Student: A loop glutamate sits in this site, offering a binder both its backbone and its charged side chain. It belongs to an SprT-like domain-containing protein from the Patescibacteria group.

The target sequence, possibly one domain of that protein: MKIVFSYSPIEELKEAASLVLHKQEYAHLRSVVWPSVSRFISFDRNANKEIKRLESIWLRVANDTNQAFHDLSIKDLGNVTCYVHGISCEGWFNVNKNAIHVRTTNVVNNDERELIETIIHELLHLATYRQELTYEQREKIVDEYLNKPQFKKILGRT

The starting 65-residue minibinder: MKIKPVDAGNAVAGFEIYVPSLEHDATVYVFKDGSLDVEAPDRELTDEEKRKVKRYVARLPRHLR

The two are predicted to dock like this:
Amino acid sequence: MKIVFSYSPIEELKEAASLVLHKQEYAHLRSVVWPSVSRFISFDRNANKEIKRLESIWLRVANDTNQAFHDLSIKDLGNVTCYVHGISCEGWFNVNKNAIHVRTTNVVNNDERELIETIIHELLHLATYRQELTYEQREKIVDEYLNKPQFKKILGRT
Amino acid sequence: MKIKPVDAGNAVAGFEIYVPSLEHDATVYVFKDGSLDVEAPDRELTDEEKRKVKRYVARLPRHLR
Repeated sequence: MKIVFSYSPIEELKEAASLVLHKQEYAHLRSVVWPSVSRFISFDRNANKEIKRLESIWLRVANDTNQAFHDLSIKDLGNVTCYVHGISCEGWFNVNKNAIHVRTTNVVNNDERELIETIIHELLHLATYRQELTYEQREKIVDEYLNKPQFKKILGRT
Repeated sequence: MKIKPVDAGNAVAGFEIYVPSLEHDATVYVFKDGSLDVEAPDRELTDEEKRKVKRYVARLPRHLR
């Protein structure tokens, strides 16, 4: 598995539009998903720096992550695109595009270990996705994998 | 999945939600700066458990669309 980190202004604008269209659904979480207008505007200027930061971080764990996928017989994802974002959820995925999305401006994702966990969490969603499962069932499957010794070692969690 | 509003107190929003990774309900308070505070009824959560709840909640908005 290889990851290409990318910034797409179009993908970021789609997220901004979705936050506006679905503002009632986000009412309880608005301050989480929408930090500020100035931070939204300035993220475009910082995106290349964020990509380079993620590439450096991921390089340190990529081989161990691939070994964990192999040792646990998890589906090989081939080439994955990781889009970087300044808004919305901390992470999500798109099975049809073989893509993951990571928000780098979240307080959680500013920590390198938490950012690695977010990336691996979304990769596991791609690899274990089943359309017939509920959101809660999909989260449980991914959390069970993240609790395996192979991933705990990568994440420095016992 | 259902969110149950609760009295927010000093927070901007408060709600109760079932967290699958804990197999337990949690109460979440959302603050103006985007930070979260987490507790559970009748149970003390560890820092690691609170972290897992915060991550689950921060991913939740994609699911609610």

Tutor: That is target Glu90, which lies against the binder's helix. All structures and binding effects here are model predictions, and experiments might show otherwise.

Student: Does G34E+R51E in the binder favour or disfavour binding?

Tutor: It is predicted to disfavour binding strongly. Binder Arg51 forms salt bridges from the helix to target Glu114 and Glu117, so glutamate there probably meets repulsion. Strand residue Gly34 only grazes the target. The variant has no reliable placement.

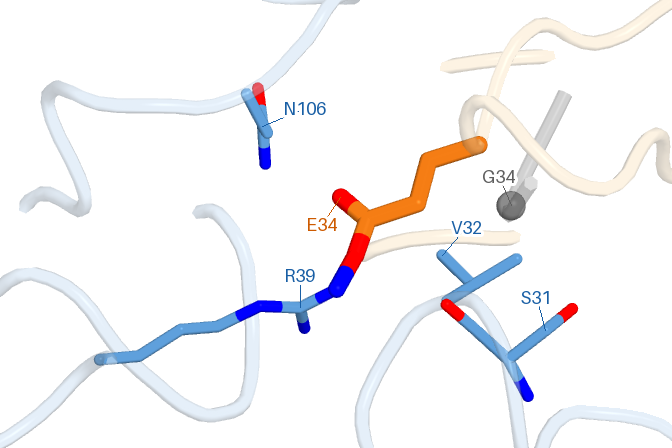
G34E is shown near target Ser31 and Val32, with the old residue gray, the new one orange and the target's residues blue. Dashes in these pictures mark polar contacts in a single prediction; the text goes by what most predictions agree on, which may be fewer bonds.

Student: Would F31L+E48F+R55G be an upgrade?

Tutor: No, a large predicted downgrade, with no dependable pose. The binder's helix gives up salt bridges from Glu48 to target Arg157 and from Arg55 to target Glu90, Glu114 and Glu117. Glycine may also loosen the helix. Binder Phe31 bonds to target Ser31 through its backbone, which leucine could in principle preserve.

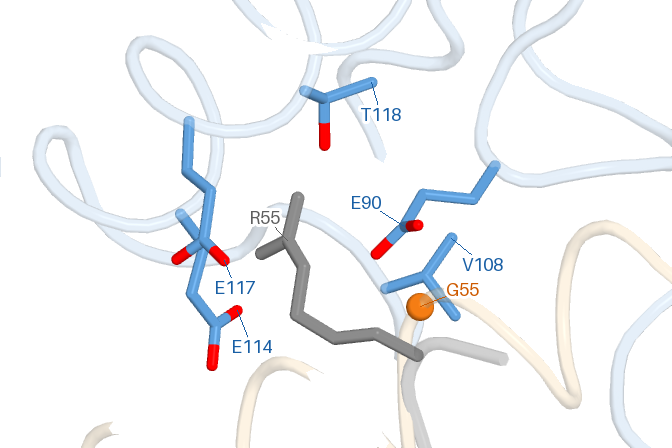
R55G is shown with target Glu90, Glu114 and Glu117.

Student: Where does F15D+E23W+A58N land relative to the best design so far?

Tutor: Far below it, with no convincing modelled complex. Binder Phe15 rests against target His28 and Leu29, a patch that probably suits aspartate poorly. Binder Ala58 touches target Glu90, while binder Glu23 has no steady partner. Their effects cannot be separated.

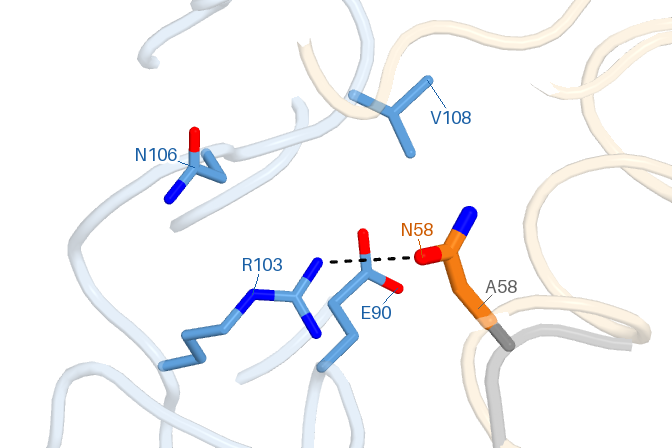
A58N is shown with target Glu90 and Arg103.

Student: Does S21V+R59H favour binding?

Tutor: It is predicted to disfavour it, leaving the placement uncertain. Binder Ser21 hardly meets the target, but Arg59 reaches from the helix to pair with target Glu90 and Glu139 and hydrogen-bond to His121. Histidine, shorter and mostly neutral, probably cannot do the same.

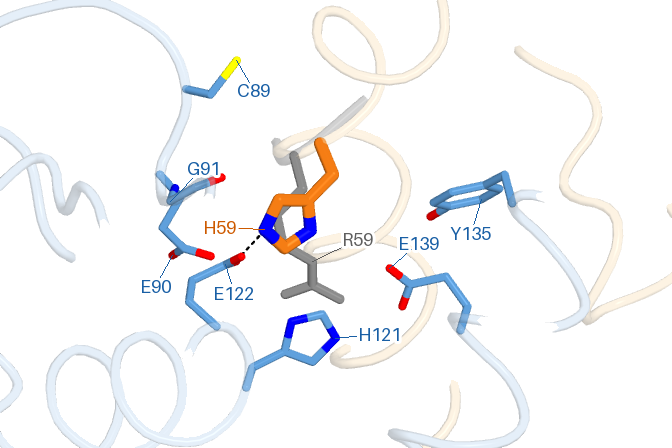
R59H is shown with target Glu90, His121 and Glu139.

Student: Suppose someone swaps in A13S+R55S+A58R. Is that an upgrade?

Tutor: Yes, a predicted upgrade, and all three replacements carry forward. Where binder Ala13 simply touches target His28, serine hydrogen-bonds to its backbone. Binder Ser55 loses arginine's salt bridges but hydrogen-bonds to target Glu90. Binder Arg58 keeps alanine's backbone bond to that glutamate, adds a salt bridge to it and leans on target Val32. These gains may together outweigh the loss.

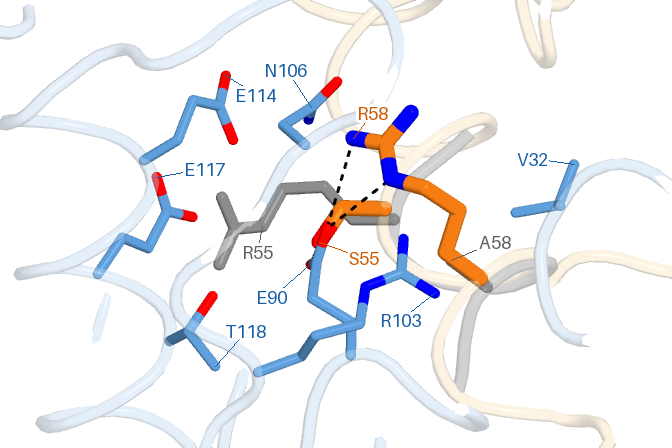
R55S+A58R is shown with target Val32, Glu90 and Glu114.

Student: Where does V30W+R59M+R65M land against that design?

Tutor: Far below it in the predictions, without a settled pose. Methionine cannot reproduce binder Arg59's salt bridge to target Glu139. The variant also replaces the binder's terminal Arg65, now against target Trp92, and puts a bulky ring at binder position 30, where valine skims target His28 and Leu29.

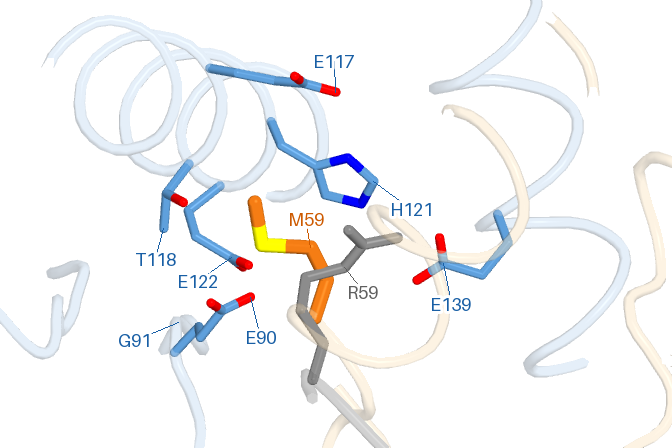
R59M is shown with target His121 and Glu139.

Student: How does R51E+R59Q+L60F affect binding?

Tutor: It is expected to disfavour binding heavily, and no trustworthy pose emerges. Binder positions 51 and 59 both lose positive charge facing target glutamates, a plausible cause. That obscures whether phenylalanine could replace binder Leu60 against target Tyr135.

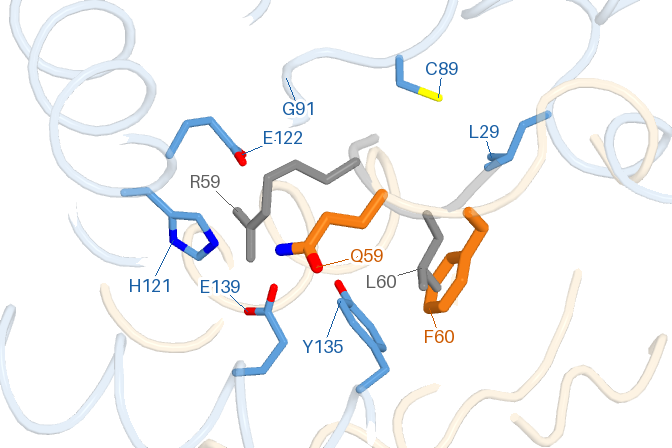
R59Q+L60F is shown with target His121, Tyr135 and Glu139, with the variant laid onto the earlier design's pose.

Student: Would D33S+R58H be an upgrade?

Tutor: No, a large predicted downgrade. Binder His58 keeps the backbone bond to target Glu90 and hydrogen-bonds to target Arg103, but loses the salt bridge and the contact with target Val32. Binder Ile3 and Ser13 also lose their hold on target His28. Binder loop position 33 makes little contact either way, so I suspect position 58.

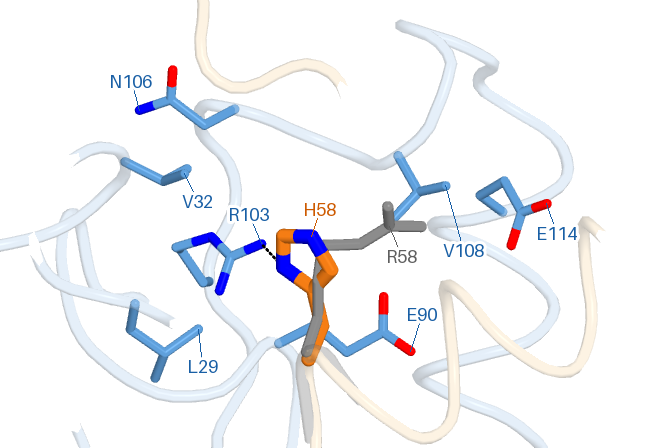
R58H is shown with target Val32, Glu90 and Arg103.

Student: Where does K32I+R59A+R62E land?

Tutor: Far below the best design so far, with no clear predicted placement. Binder Lys32 is peripheral, but alanine removes Arg59's reach. Binder Arg62 pairs with target Glu15 and lies on Cys89 and Trp92, so reversing its charge probably adds repulsion.

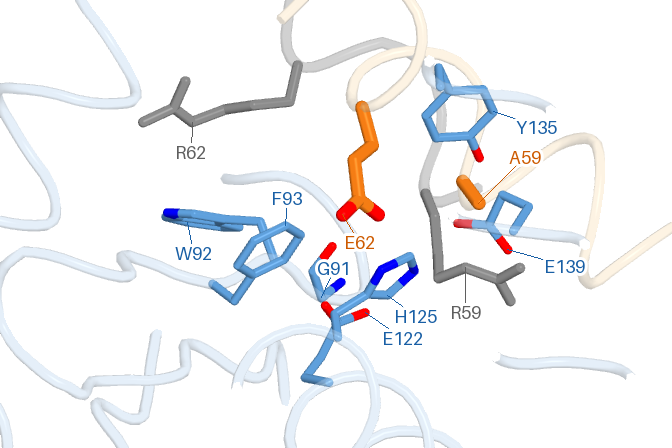
R62E+R59A is shown with target Trp92 and Glu139.

Student: Does V30L+F31M+R59K favour binding?

Tutor: It strongly disfavours predicted binding, and the pose is unresolved. Lysine keeps binder Arg59's charge but lacks the flat, branched tip that may let it engage target His121 and Glu139 together. The two strand replacements near target Ser31 could also contribute.

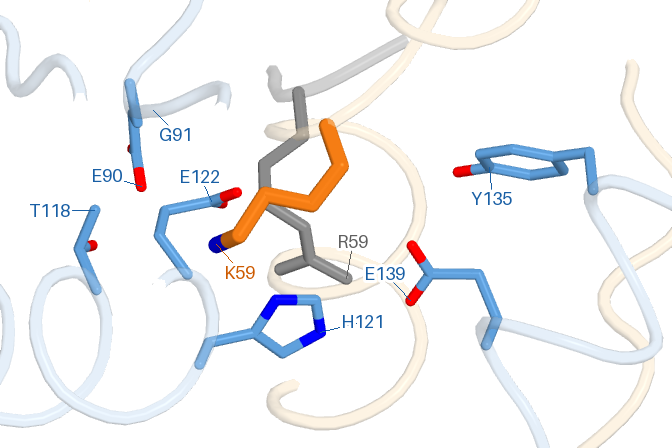
R59K is shown with target Glu90, His121 and Glu139.

Student: Is F15H+R59N an upgrade?

Tutor: No, a steep computed downgrade, without a credible pose. Histidine is more polar than binder Phe15 and may suit target Leu29 less well. At binder position 59, asparagine is neutral and probably too short for target Glu139.

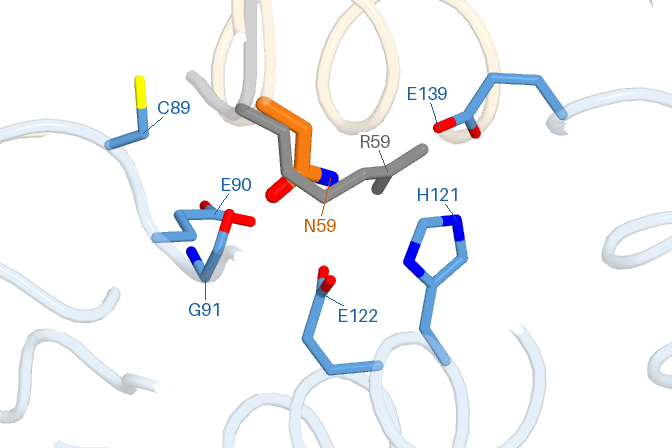
R59N is shown with target His121 and Glu139.

Student: Where does E23D+K32L+L60K land?

Tutor: Below the best design so far, by prediction. Binder Asp23 loses glutamate's salt bridge to target Lys140, and binder Leu32 finds no steady partner. Binder Lys60 leaves leucine's place on target Tyr135 for Glu15, Cys89 and Trp92. The binder shifts, losing hydrogen bonds to target His28 and Ser31, which may offset the new salt bridge.

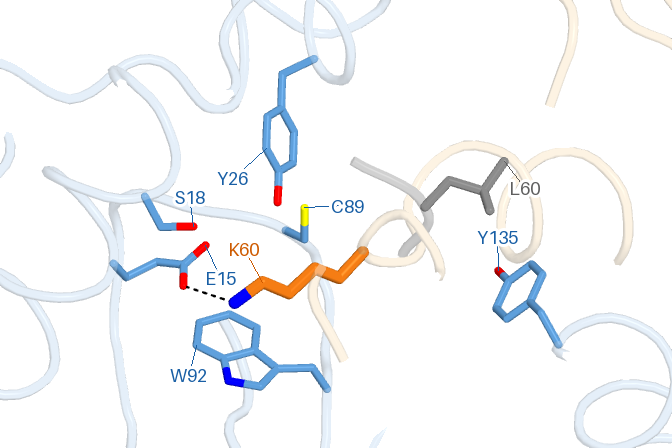
L60K is shown with target Glu15, Trp92 and Tyr135.

Student: Does A8P+S21M+R62H favour binding?

Tutor: It favours predicted binding, and all three replacements are kept. Binder His62 trades arginine's salt bridge with target Glu15 for a hydrogen bond and stays against Cys89 and Trp92, which may suit its ring. In the binder's loops, Met21 touches target Asp143 as serine does, and Pro8 has no steady contact. Binder Pro20 and Lys52 gain contacts with target Glu139 and Asp143, respectively. No single replacement can take the credit.

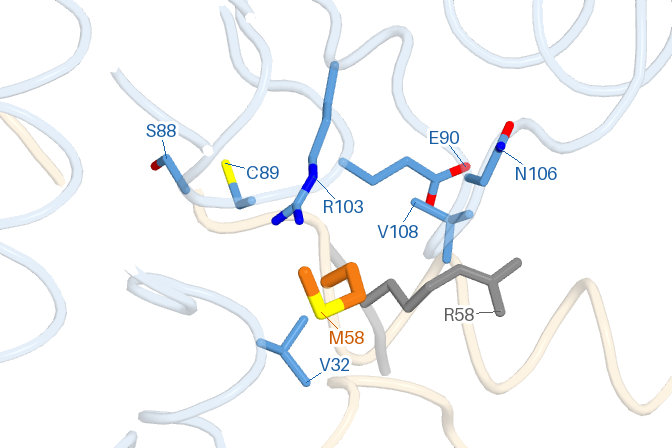
R58M is shown with target Val32 and Glu90.



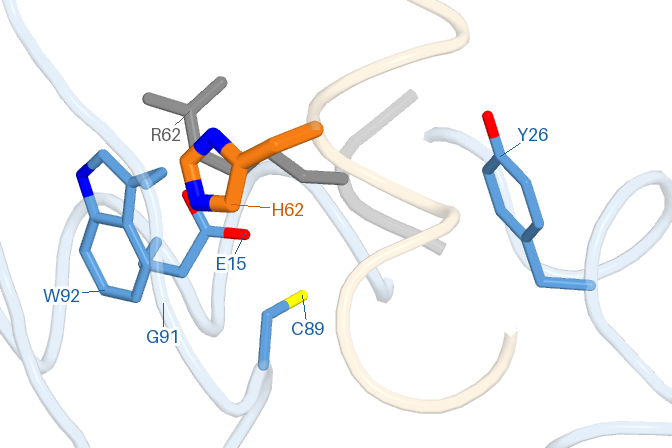
R62H is shown with target Glu15, Cys89 and Trp92.

Student: And R51E+R58M, the variant just before that one: is it an upgrade on the design carrying only A13S+R55S+A58R?

Tutor: No, a large predicted downgrade with no reliable placement, so neither replacement is kept. Binder Glu51 would face target Glu114 and Glu117, and binder Met58 cannot form a salt bridge with target Glu90. Both probably spoil the charge match.

Student: Where does I3L+K50A land against the design that includes A8P+S21M+R62H?

Tutor: Above it in the predictions, so both carry forward. Binder Leu3 touches target His28 as isoleucine does, and binder Pro5 now joins it. Helix position 50 has no steady target contact before or after, so the contacts explain little of the gain.

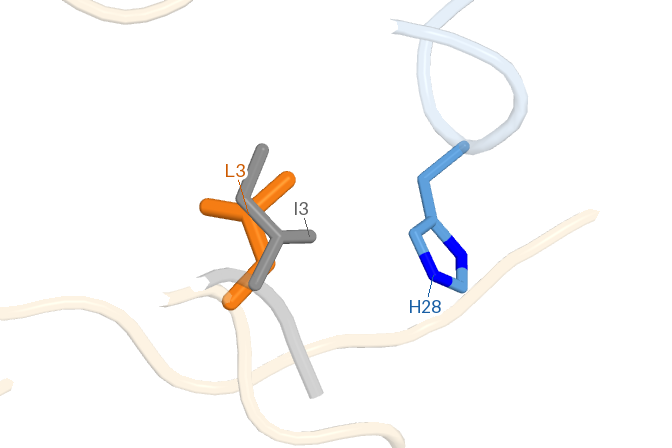
I3L is shown with target His28.

Student: Does V30P+R58F+L64V favour binding?

Tutor: It is predicted to disfavour binding greatly. Binder Phe58 preserves the packing and backbone bond but loses salt bridges to target Glu90 and Glu114. Binder Val64 falls short of target Tyr26, which leucine reaches. Binder Pro30 still only brushes the target, though proline may strain its strand.

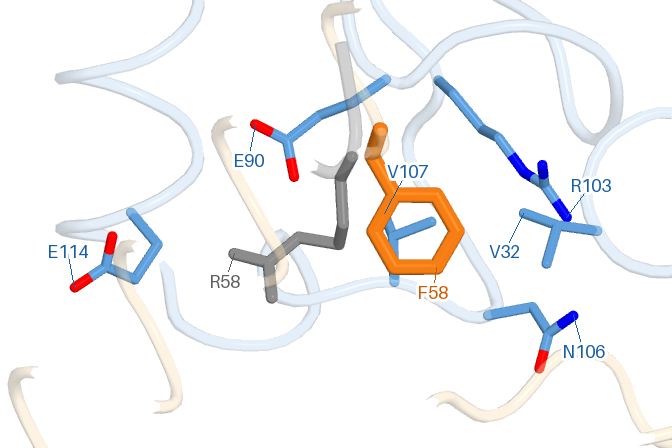
R58F is shown with target Val32, Glu90 and Glu114.

Student: Would P20T+R58L+H62R be an upgrade?

Tutor: No, a large predicted downgrade. Binder Leu58 also keeps the packing without the salt bridges. Binder Thr20 loses most of proline's contact with target Glu136 and Glu139, and neighbouring contacts with target Lys140 and Asp143 disappear. Binder Arg62 restores an earlier salt bridge to target Glu15, making it a less likely cause.

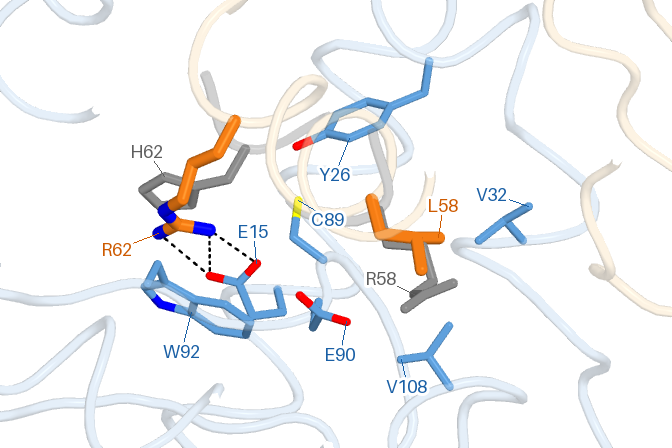
R58L+H62R is shown with target Glu15, Glu90 and Trp92.

Student: Where does F31Q+R59M land?

Tutor: Far below the best design so far, with no secure modelled pose. Methionine again lacks binder Arg59's charge and hydrogen-bond donors. Glutamine might also disturb the binder strand that bonds to target Ser31.

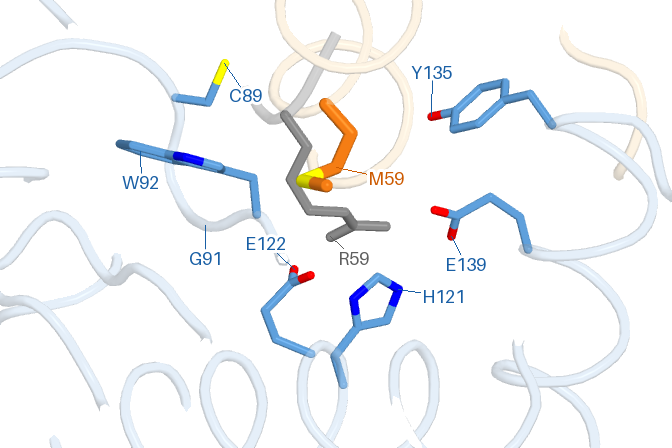
R59M is shown with target His121, Tyr135 and Glu139.

Student: Which design is best overall?

Tutor: The one carrying I3L+A8P+A13S+S21M+K50A+R55S+A58R+R62H. It is predicted to bind far better than the start, with a confidently modelled interface.

Its sequence: MKLKPVDPGNAVSGFEIYVPMLEHDATVYVFKDGSLDVEAPDRELTDEEARKVKSYVRRLPHHLR

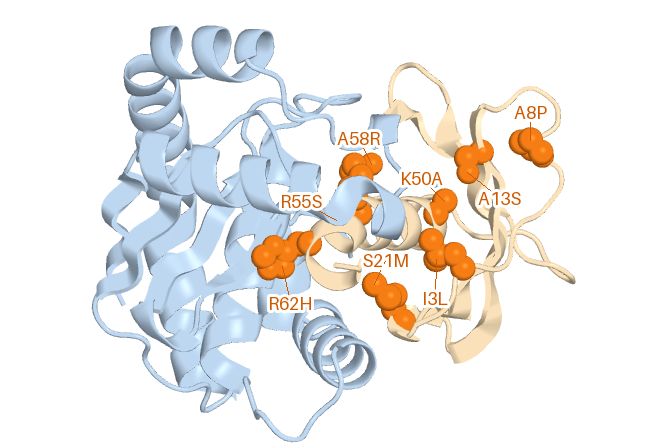
The final complex shows the target in pale blue and the binder in pale orange, with side chains that differ from the start as orange spheres.

Student: What does this target want from a binder?

Tutor: The predictions favour a helix presenting arginines to the target's glutamates: binder Arg51 to Glu117, Arg58 to Glu90 and Glu114, and Arg59 to Glu90 and Glu139, as well as to His121. Placement seems to matter more than total charge, since serine serves at binder position 55 and histidine at 62.

Around that core, they favour nonpolar packing: binder Leu3 and Phe15 on the target's His28 loop, binder Pro61 and Leu64 on target Tyr26, and binder Pro20 against target Glu136. Binder Ser13 and the backbone of binder Phe31 add hydrogen bonds to target His28 and Ser31.

They disfavour acidic side chains at binder positions 51 and 62, polar ones at 15, neutral substitutes for Arg58, and every tested substitute for Arg59, even lysine. Each replacement comes with others, so these preferences are inferences, best supported where the pattern repeats.